# Changing an antibody Fv against SpoVG, residue by residue

The target is the putative septation protein SpoVG from Oscillospiraceae.

Target sequence: MEITDIKVKPLQGYPRLKAIVSITLDDQLIINDIRLIETGNKTVIDFPKDTFARIHNKESFVPVPELRKTLEATAVRAYQESIGGQKNV

Starting Fv, with heavy (HC) and light (LC) chains each numbered sequentially: VH: QVQLVQSGGGLVQPGGSLRVSCAASGFFSDYRPLDWVRQAPGKGFEWVGRSRTRTSDFTTEYAASVRGRFTISRHTSEDLLYLELNTVKTEDTAVYFCARFVRFGPPPPFGDDDNNIWGQGTMVTVSS VL: DIQMTQSPSSVSASVGDRVIITCRASQGISSYLAWYQQKPGRAPRLLIYDASKLQSGVPSRFSGRGSGTEFTLTINSLQPEDFATYYCQQLSSTPFTFGGGTKVEIK

Computed backbone of the complex, before any changes:
Amino acid sequence: MEITDIKVKPLQGYPRLKAIVSITLDDQLIINDIRLIETGNKTVIDFPKDTFARIHNKESFVPVPELRKTLEATAVRAYQESIGGQKNV
Amino acid sequence: QVQLVQSGGGLVQPGGSLRVSCAASGFFSDYRPLDWVRQAPGKGFEWVGRSRTRTSDFTTEYAASVRGRFTISRHTSEDLLYLELNTVKTEDTAVYFCARFVRFGPPPPFGDDDNNIWGQGTMVTVSS
Amino acid sequence: DIQMTQSPSSVSASVGDRVIITCRASQGISSYLAWYQQKPGRAPRLLIYDASKLQSGVPSRFSGRGSGTEFTLTINSLQPEDFATYYCQQLSSTPFTFGGGTKVEIK
Repeated sequence: MEITDIKVKPLQGYPRLKAIVSITLDDQLIINDIRLIETGNKTVIDFPKDTFARIHNKESFVPVPELRKTLEATAVRAYQESIGGQKNV
Repeated sequence: QVQLVQSGGGLVQPGGSLRVSCAASGFFSDYRPLDWVRQAPGKGFEWVGRSRTRTSDFTTEYAASVRGRFTISRHTSEDLLYLELNTVKTEDTAVYFCARFVRFGPPPPFGDDDNNIWGQGTMVTVSS
Repeated sequence: DIQMTQSPSSVSASVGDRVIITCRASQGISSYLAWYQQKPGRAPRLLIYDASKLQSGVPSRFSGRGSGTEFTLTINSLQPEDFATYYCQQLSSTPFTFGGGTKVEIK
């Protein structure tokens, strides 16, 4: 599975939420509104949830572990490049 | 602004080598597939090849007509895409375009910056 | 490889005419087809993507339809600035092949 696009919107004014991210997989699936969250010395992604999933404490997206790591590493890298002023939006 | 800006090109003798460059700006180019397409004078278009993305370790694909002679590569820290034409033939004479293609259109709220874009084209002439 | 057969190869029409250009794919490509306009010495301009969606800034007299193997580009009420060559491109699978082009000439 290949990441074929990424977009990052850096955010200000939130202690843990650093960015909103959109990721396209295999030029076939776009996942919007992924949250990039910093907790302690760790940065993770949090996938969007619909109302039903949120109420019932369920996940709407469940990537296999190696895909999750790839998505997180990609989001962190893109965020860092975005705030460094080299690439944007 | 999203754009692809090309450089290089010119005259090369048969059997020679030449490099064409394409500079990407306004998007994260190492996570977008990028393509080369050519158009011989007075003719239609021929897809030349593709560089896939970082998560595929930038693997490449080539049209049969150029496989083994042309090389597509990237300089990711500079957002550059290269096409190296080696062992060139007169039939390689064409305007070479880099492009960013998408299979389906941009979803809301994203706009035109997410659609197909082309570089301005670079002329390569193979002549004795 | 998916071959794209485009017709007609040229057409002469008057301002105000309706022009229809057809592309046929050698195998199913779903809706993954783009239409371009090209004027001499320039890069192609995207008109239609995903078979039927109009690119921003393109006049509404341009429309596309089709899916699978048969696709059309329609120019309603041809204008002088529409003198150009038109191409389709399939984006289903590499190599991303093109139709042979249609040169539209204004009478």

All structures and binding outcomes here are computer predictions, not measurements.

## 1. HC R54E

HC Arg54, in CDR-H2, lies against Arg77 on a target helix, putting like charges close together. Reversing its charge with glutamate ranks worse, so the starting design remains the baseline. HC Glu54 does form a salt bridge with target Arg77, and HC Arg103 gains a hydrogen bond to the backbone of target Asp27. These contacts look favorable and do not explain the drop.

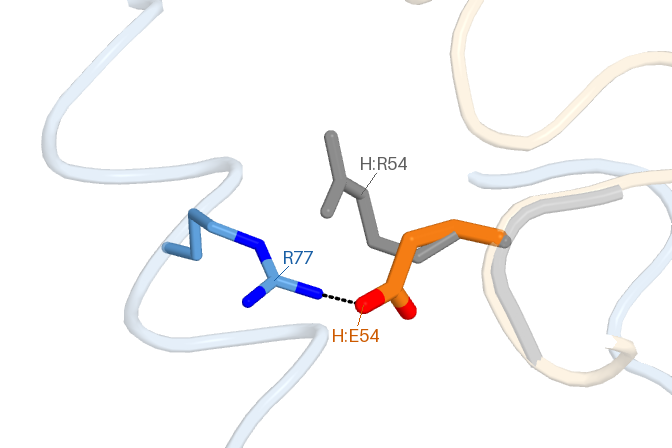
HC R54E beside target Arg77, with the old side chain in gray, the new one in orange and the target in blue. These views use one predicted model apiece and draw its polar contacts as dashes; a bond that most other predictions lack is treated as absent in the text.

## 2. HC F104R

In CDR-H3, HC Phe104 rests on target Asp27, Gln28 and Ile30. Arginine here is predicted to be harmless but no improvement, and phenylalanine stays. HC Arg104 finds no lasting partner, even with an acid nearby, which suggests that the ring's packing contributes little in this design.

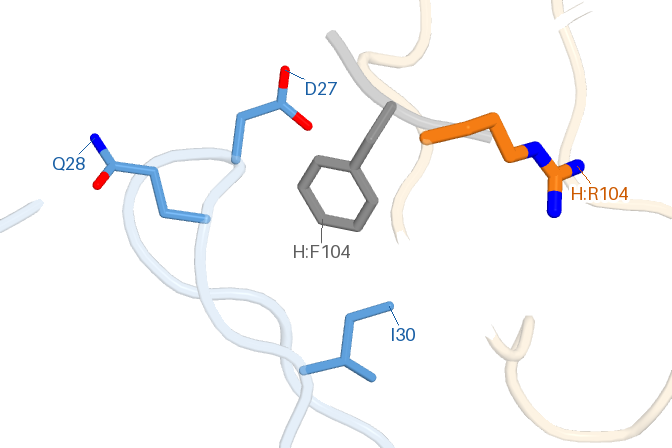
HC F104R with target Asp27, Gln28 and Ile30.

## 3. HC Y31N

HC Tyr31, in CDR-H1, nestles against target Ile3, Ile6 and Thr74, while its backbone hydrogen-bonds to that of target Asp5. The asparagine mutant ranks far worse and is dropped. It cannot be placed reliably on the target, so its contacts are unknown. A small amide probably cannot cover this largely nonpolar patch as the ring does.

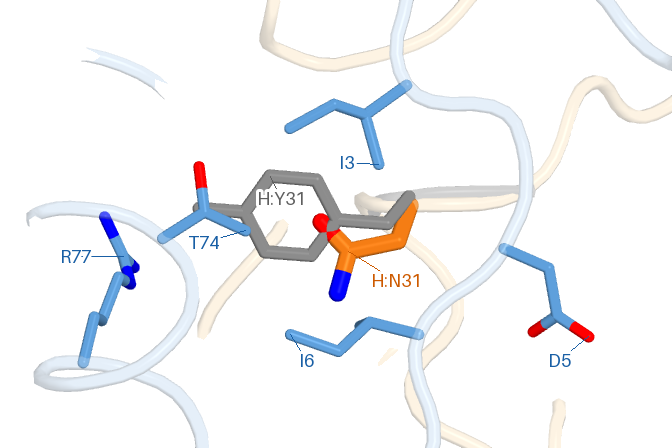
HC Y31N overlaid on the baseline pose, with target Ile3, Asp5, Ile6, Thr74 and Arg77.

## 4. HC R103H

HC Arg103, in CDR-H3, only grazes target Asp26, Asp27 and Gln28. Changing it to histidine is predicted to be very harmful, and the baseline stands. No trustworthy binding arrangement emerges. Histidine is shorter and mostly neutral, so lost attraction to this acidic loop may matter, although such light contacts hardly account for so large an effect.

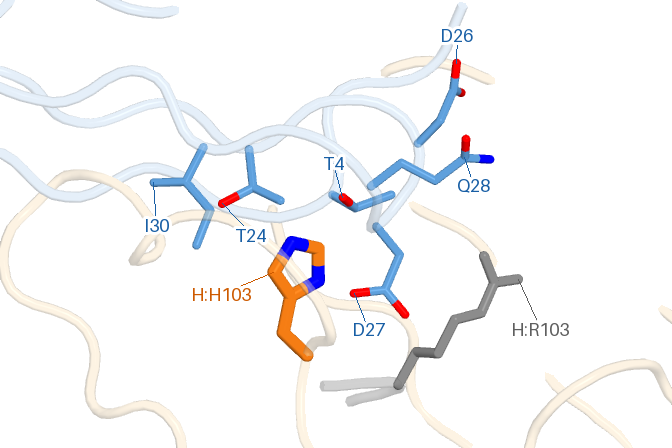
HC R103H superimposed on the baseline pose, near target Asp26, Asp27 and Gln28.

## 5. HC P107N

Further along CDR-H3, HC Pro107 leans on target Ile30. With asparagine in its place, the design ranks better and becomes the baseline. HC Asn107 hydrogen-bonds to target Ser22, on a strand, and Asn32, in a loop. The amide likely satisfies polar groups that proline's side chain cannot, and a freer backbone may also help.

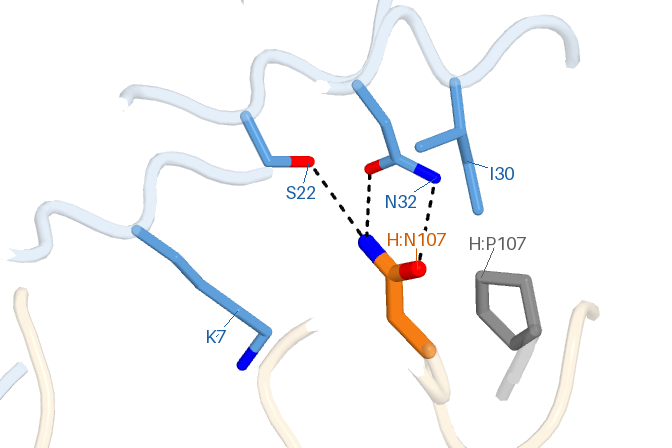
HC P107N among target Lys7, Ser22, Ile30 and Asn32.

## 6. HC R103Y

In the new baseline, HC Arg103 forms a salt bridge with target Asp27. Tyrosine at this position ranks far worse, so arginine is retained. The modelled complex is too uncertain to read. Since histidine and tyrosine both fare badly, a long, positively charged side chain seems to be what this acidic loop favors.

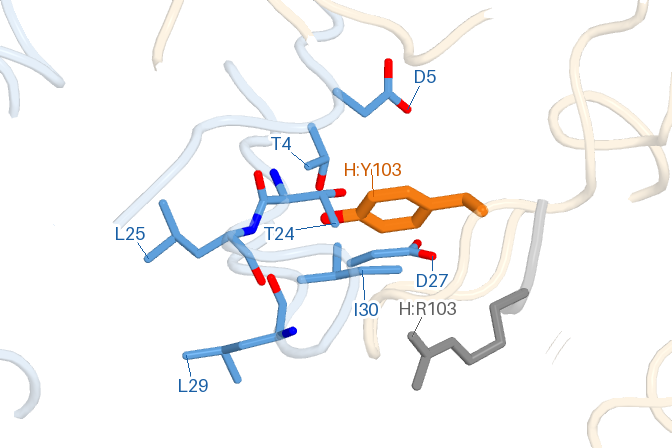
HC R103Y laid over the baseline pose, with target residues including Thr4, Thr24 and Asp27.

## 7. HC P33R

HC Pro33, in CDR-H1, sits against target Thr4. The change to arginine is predicted to be helpful and is carried forward, making the baseline HC P33R/P107N.

HC Arg33 keeps the Thr4 contact and adds a salt bridge to target Glu2. Its surroundings shift too: HC Arg100 pairs with target Asp5 while approaching Lys7, and HC Arg103 gains a backbone hydrogen bond to target Asp27. HC Ser56 loses its hydrogen bond to target Glu2, and HC Arg32 and Pro109 stop packing against target Asp5 and Asn32, respectively. Reaching Glu2 without giving up Thr4 is a plausible source of the gain.

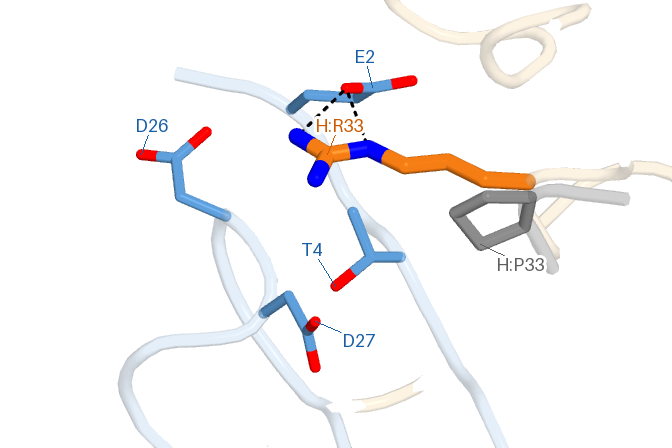
HC P33R with target Glu2, Thr4, Asp26 and Asp27.

## 8. LC F96Y

LC Phe96, in CDR-L3, has no persistent contact with the target. Adding a hydroxyl to make tyrosine leaves the ranking about level, and the change is not kept. LC Tyr96 does not engage the target either, so the position is probably too remote for this small addition to matter.

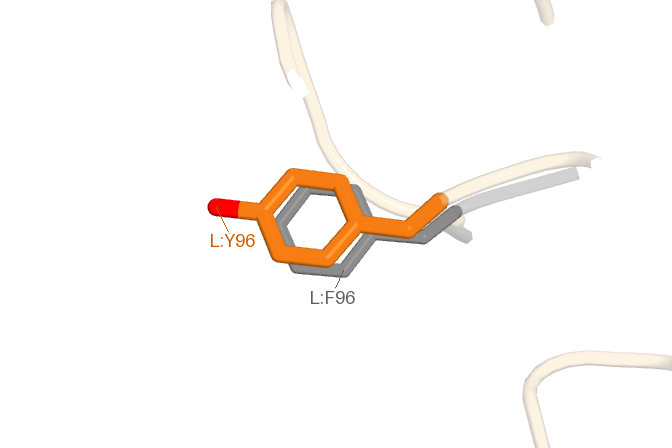
LC F96Y, with no target residue near enough to show.

## 9. HC D30I

HC Asp30, in CDR-H1, makes a salt bridge with Lys87 near the target's C-terminus. Isoleucine is predicted to be harmless, without displacing the baseline. HC Ile30 has no stable target contact, and HC Arg32 and Arg100 no longer sit close to target Lys7. Reduced repulsion may offset the lost bridge, or that bridge may simply be worth little.

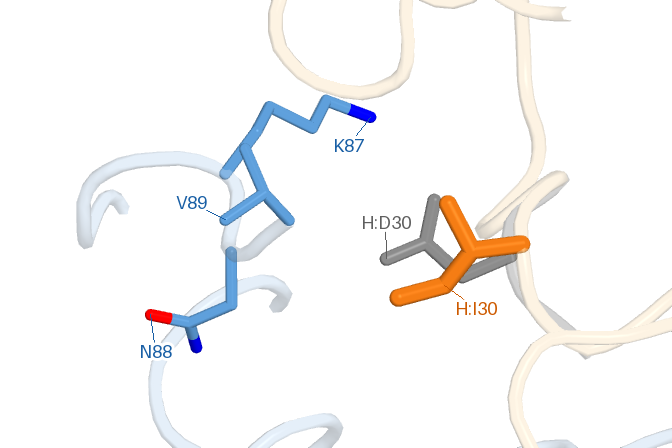
HC D30I near target Lys87, Asn88 and Val89.

## 10. HC R33K

HC Arg33 pairs with target Glu2 and lies against Thr4. Lysine, which preserves the charge, ranks worse, and arginine stays.

HC Lys33 bridges to target Asp27 instead, while HC Arg103 loses its backbone hydrogen bond to that residue. HC Arg52 picks up a salt bridge with target Glu2 and HC Arg32 packs against target Asp5, apparently without compensating. Charge alone seems insufficient: arginine's longer reach and flat guanidinium group may fit across Glu2 and Thr4 better.

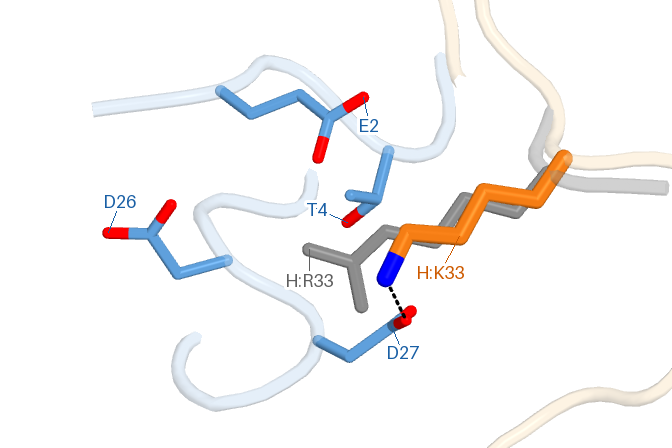
HC R33K amid target Glu2, Thr4, Asp26 and Asp27.

## 11. HC R54K

HC Arg54 still lies against target Arg77. The lysine mutant ranks about the same and is set aside. HC Lys54 remains near Arg77 but no longer packs against it. HC Ser56 regains its hydrogen bond to target Glu2, and HC Arg32 and Arg100 are no longer close to target Lys7. Arginine's particular packing thus looks dispensable when another long, basic residue takes over.

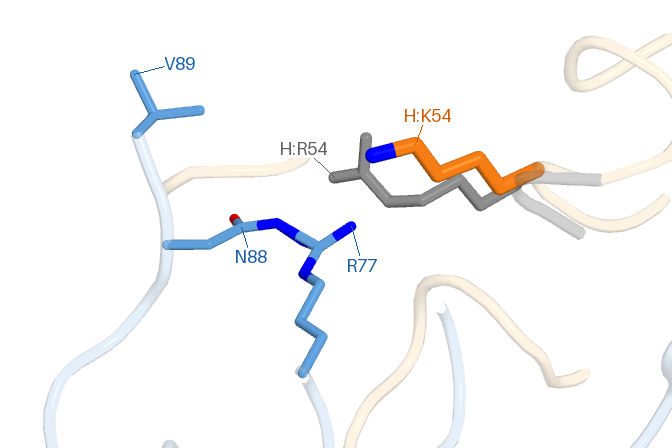
HC R54K with target Arg77, Asn88 and Val89.

## 12. HC R52K

HC Arg52, in CDR-H2, touches target Glu2, without a salt bridge in this baseline. Swapping in lysine is predicted to be neutral, so the baseline is unchanged. HC Lys52 makes the same contact, and HC Ser56 recovers its hydrogen bond to Glu2. Either basic side chain appears able to do this job.

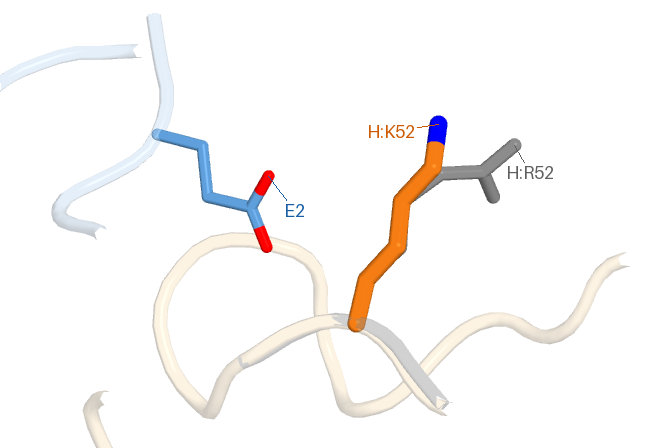
HC R52K next to target Glu2.

## 13. HC D114S

HC Asp114, in CDR-H3, forms a salt bridge with target Lys7 but also sits near the like-charged target Asp5. Serine ranks roughly level and is not adopted. HC Ser114 holds no steady contact, HC Pro109 gains a backbone hydrogen bond to target Lys9, and HC Asn107 loses packing against target Ile30. Removing an attraction and a repulsion together may come out about even.

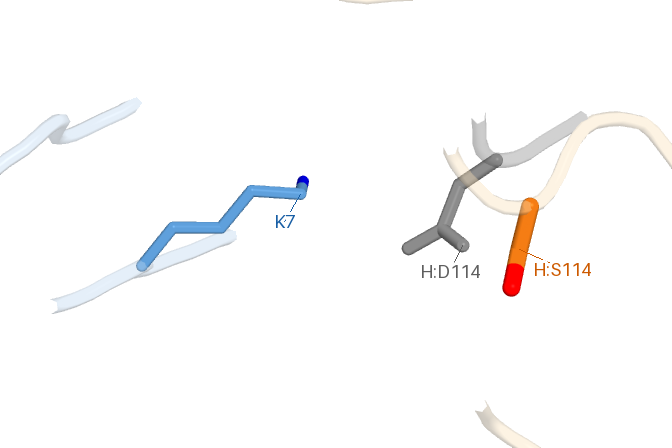
HC D114S beside target Lys7.

## 14. HC R100T

At the base of CDR-H3, HC Arg100 pairs with target Asp5 while lying near the positive charge of target Lys7. Threonine ranks better, and the change joins the baseline.

HC Thr100 itself makes no lasting target contact. HC Arg32 now packs against target Asp5, HC Ser56 hydrogen-bonds to target Glu2, and HC Arg52 loses its packing there. The benefit is probably indirect, with less bulk and positive charge near Lys7 letting neighbors settle. The Ser56 bond alone is an unlikely explanation, since it also returns in neutral mutants.

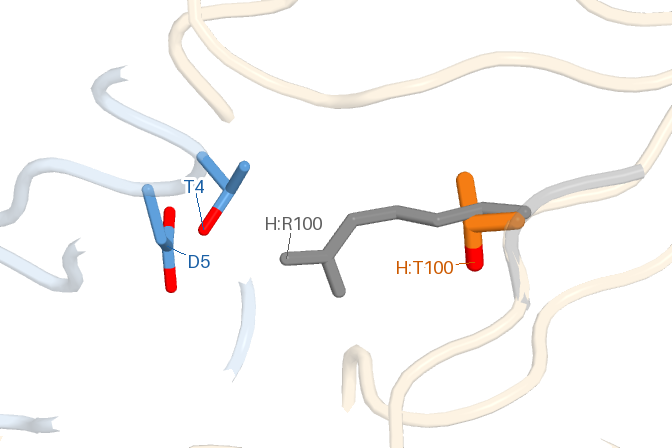
HC R100T with target Thr4 and Asp5.

## 15. HC R54D

HC Arg54 continues to rest against target Arg77. Aspartate here is predicted to be severely harmful and is discarded. The mutant has no dependable placement from which to read contacts. With lysine tolerated and both acids disfavored, this position seems to resist negative charge, perhaps because CDR-H2 also binds the acidic target Glu2 in the model.

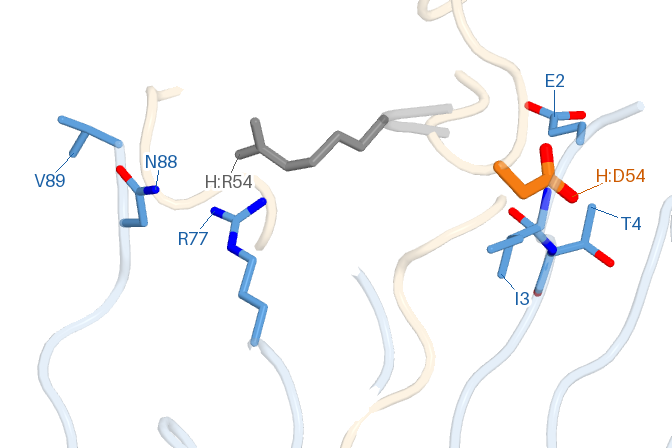
HC R54D overlaid on the baseline pose, with target residues including Glu2, Ile3 and Arg77.

## 16. HC F110E

HC Phe110, in CDR-H3, spreads over the target strands carrying Lys7, Val8 and Lys9, and Ile20, Val21 and Ser22. Glutamate ranks worse, so phenylalanine remains.

HC Glu110 merely brushes Lys7. HC Phe28 and Phe104 also lose packing against target Val8 and Thr24, respectively, and HC Asn107 loses its hydrogen bond to target Asn32. Despite its lysines, this surface seems to prefer a broad nonpolar ring, which may steady the surrounding contacts as well.

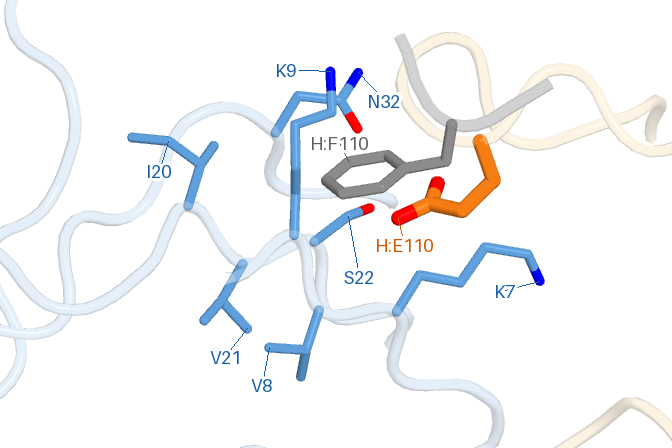
HC F110E with target Lys7, Val8, Lys9, Ile20, Val21, Ser22 and Asn32.

## The resulting design and what the predictions favor

The best design is HC P33R/R100T/P107N with the LC unchanged, and it ranks far better than the start in predicted binding.

Its sequence: VH: QVQLVQSGGGLVQPGGSLRVSCAASGFFSDYRRLDWVRQAPGKGFEWVGRSRTRTSDFTTEYAASVRGRFTISRHTSEDLLYLELNTVKTEDTAVYFCATFVRFGPNPPFGDDDNNIWGQGTMVTVSS VL: DIQMTQSPSSVSASVGDRVIITCRASQGISSYLAWYQQKPGRAPRLLIYDASKLQSGVPSRFSGRGSGTEFTLTINSLQPEDFATYYCQQLSSTPFTFGGGTKVEIK

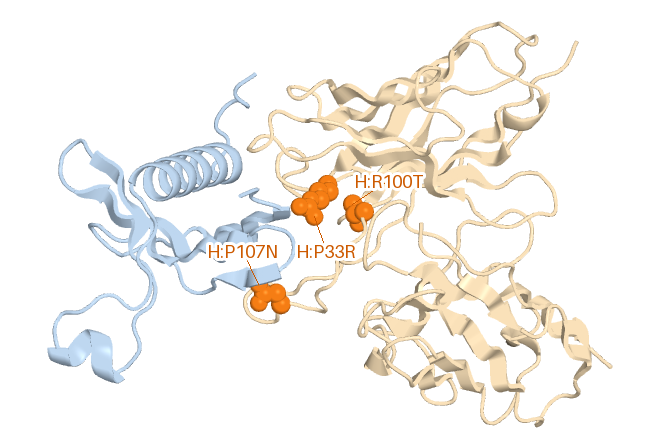
The whole final complex, with the target in pale blue, the binder in pale orange and the HC P33R/R100T/P107N side chains as orange spheres.

The predictions favor an interface carried by the heavy chain, with aromatic rings on the target's nonpolar patches. HC Tyr31 covers target Ile3, Ile6 and Thr74, while HC Phe110 lies across the strands around target Val8 and Ile20. HC Phe28 adds packing, and HC Thr53, Thr55 and Ser56 hydrogen-bond around target Glu2 and Ile3, though no mutant tests those positions.

Among polar residues, the predictions favor arginine at HC 33 for target Glu2, arginine at HC 103 for target Asp27, and asparagine at HC 107 for target Ser22 and Asn32. At HC 100, near the mixed charges of target Asp5 and Lys7, small, neutral threonine beats arginine. HC 30, 52, 104 and 114 and LC 96 each tolerate the one replacement tried.

The predictions argue against acids at HC 54 or 110, a small polar residue at HC 31, rings at HC 103 and lysine in place of HC Arg33. They also discourage choosing a residue just to oppose the nearest target charge: here a mutant can gain a salt bridge and rank worse, or lose one and rank better.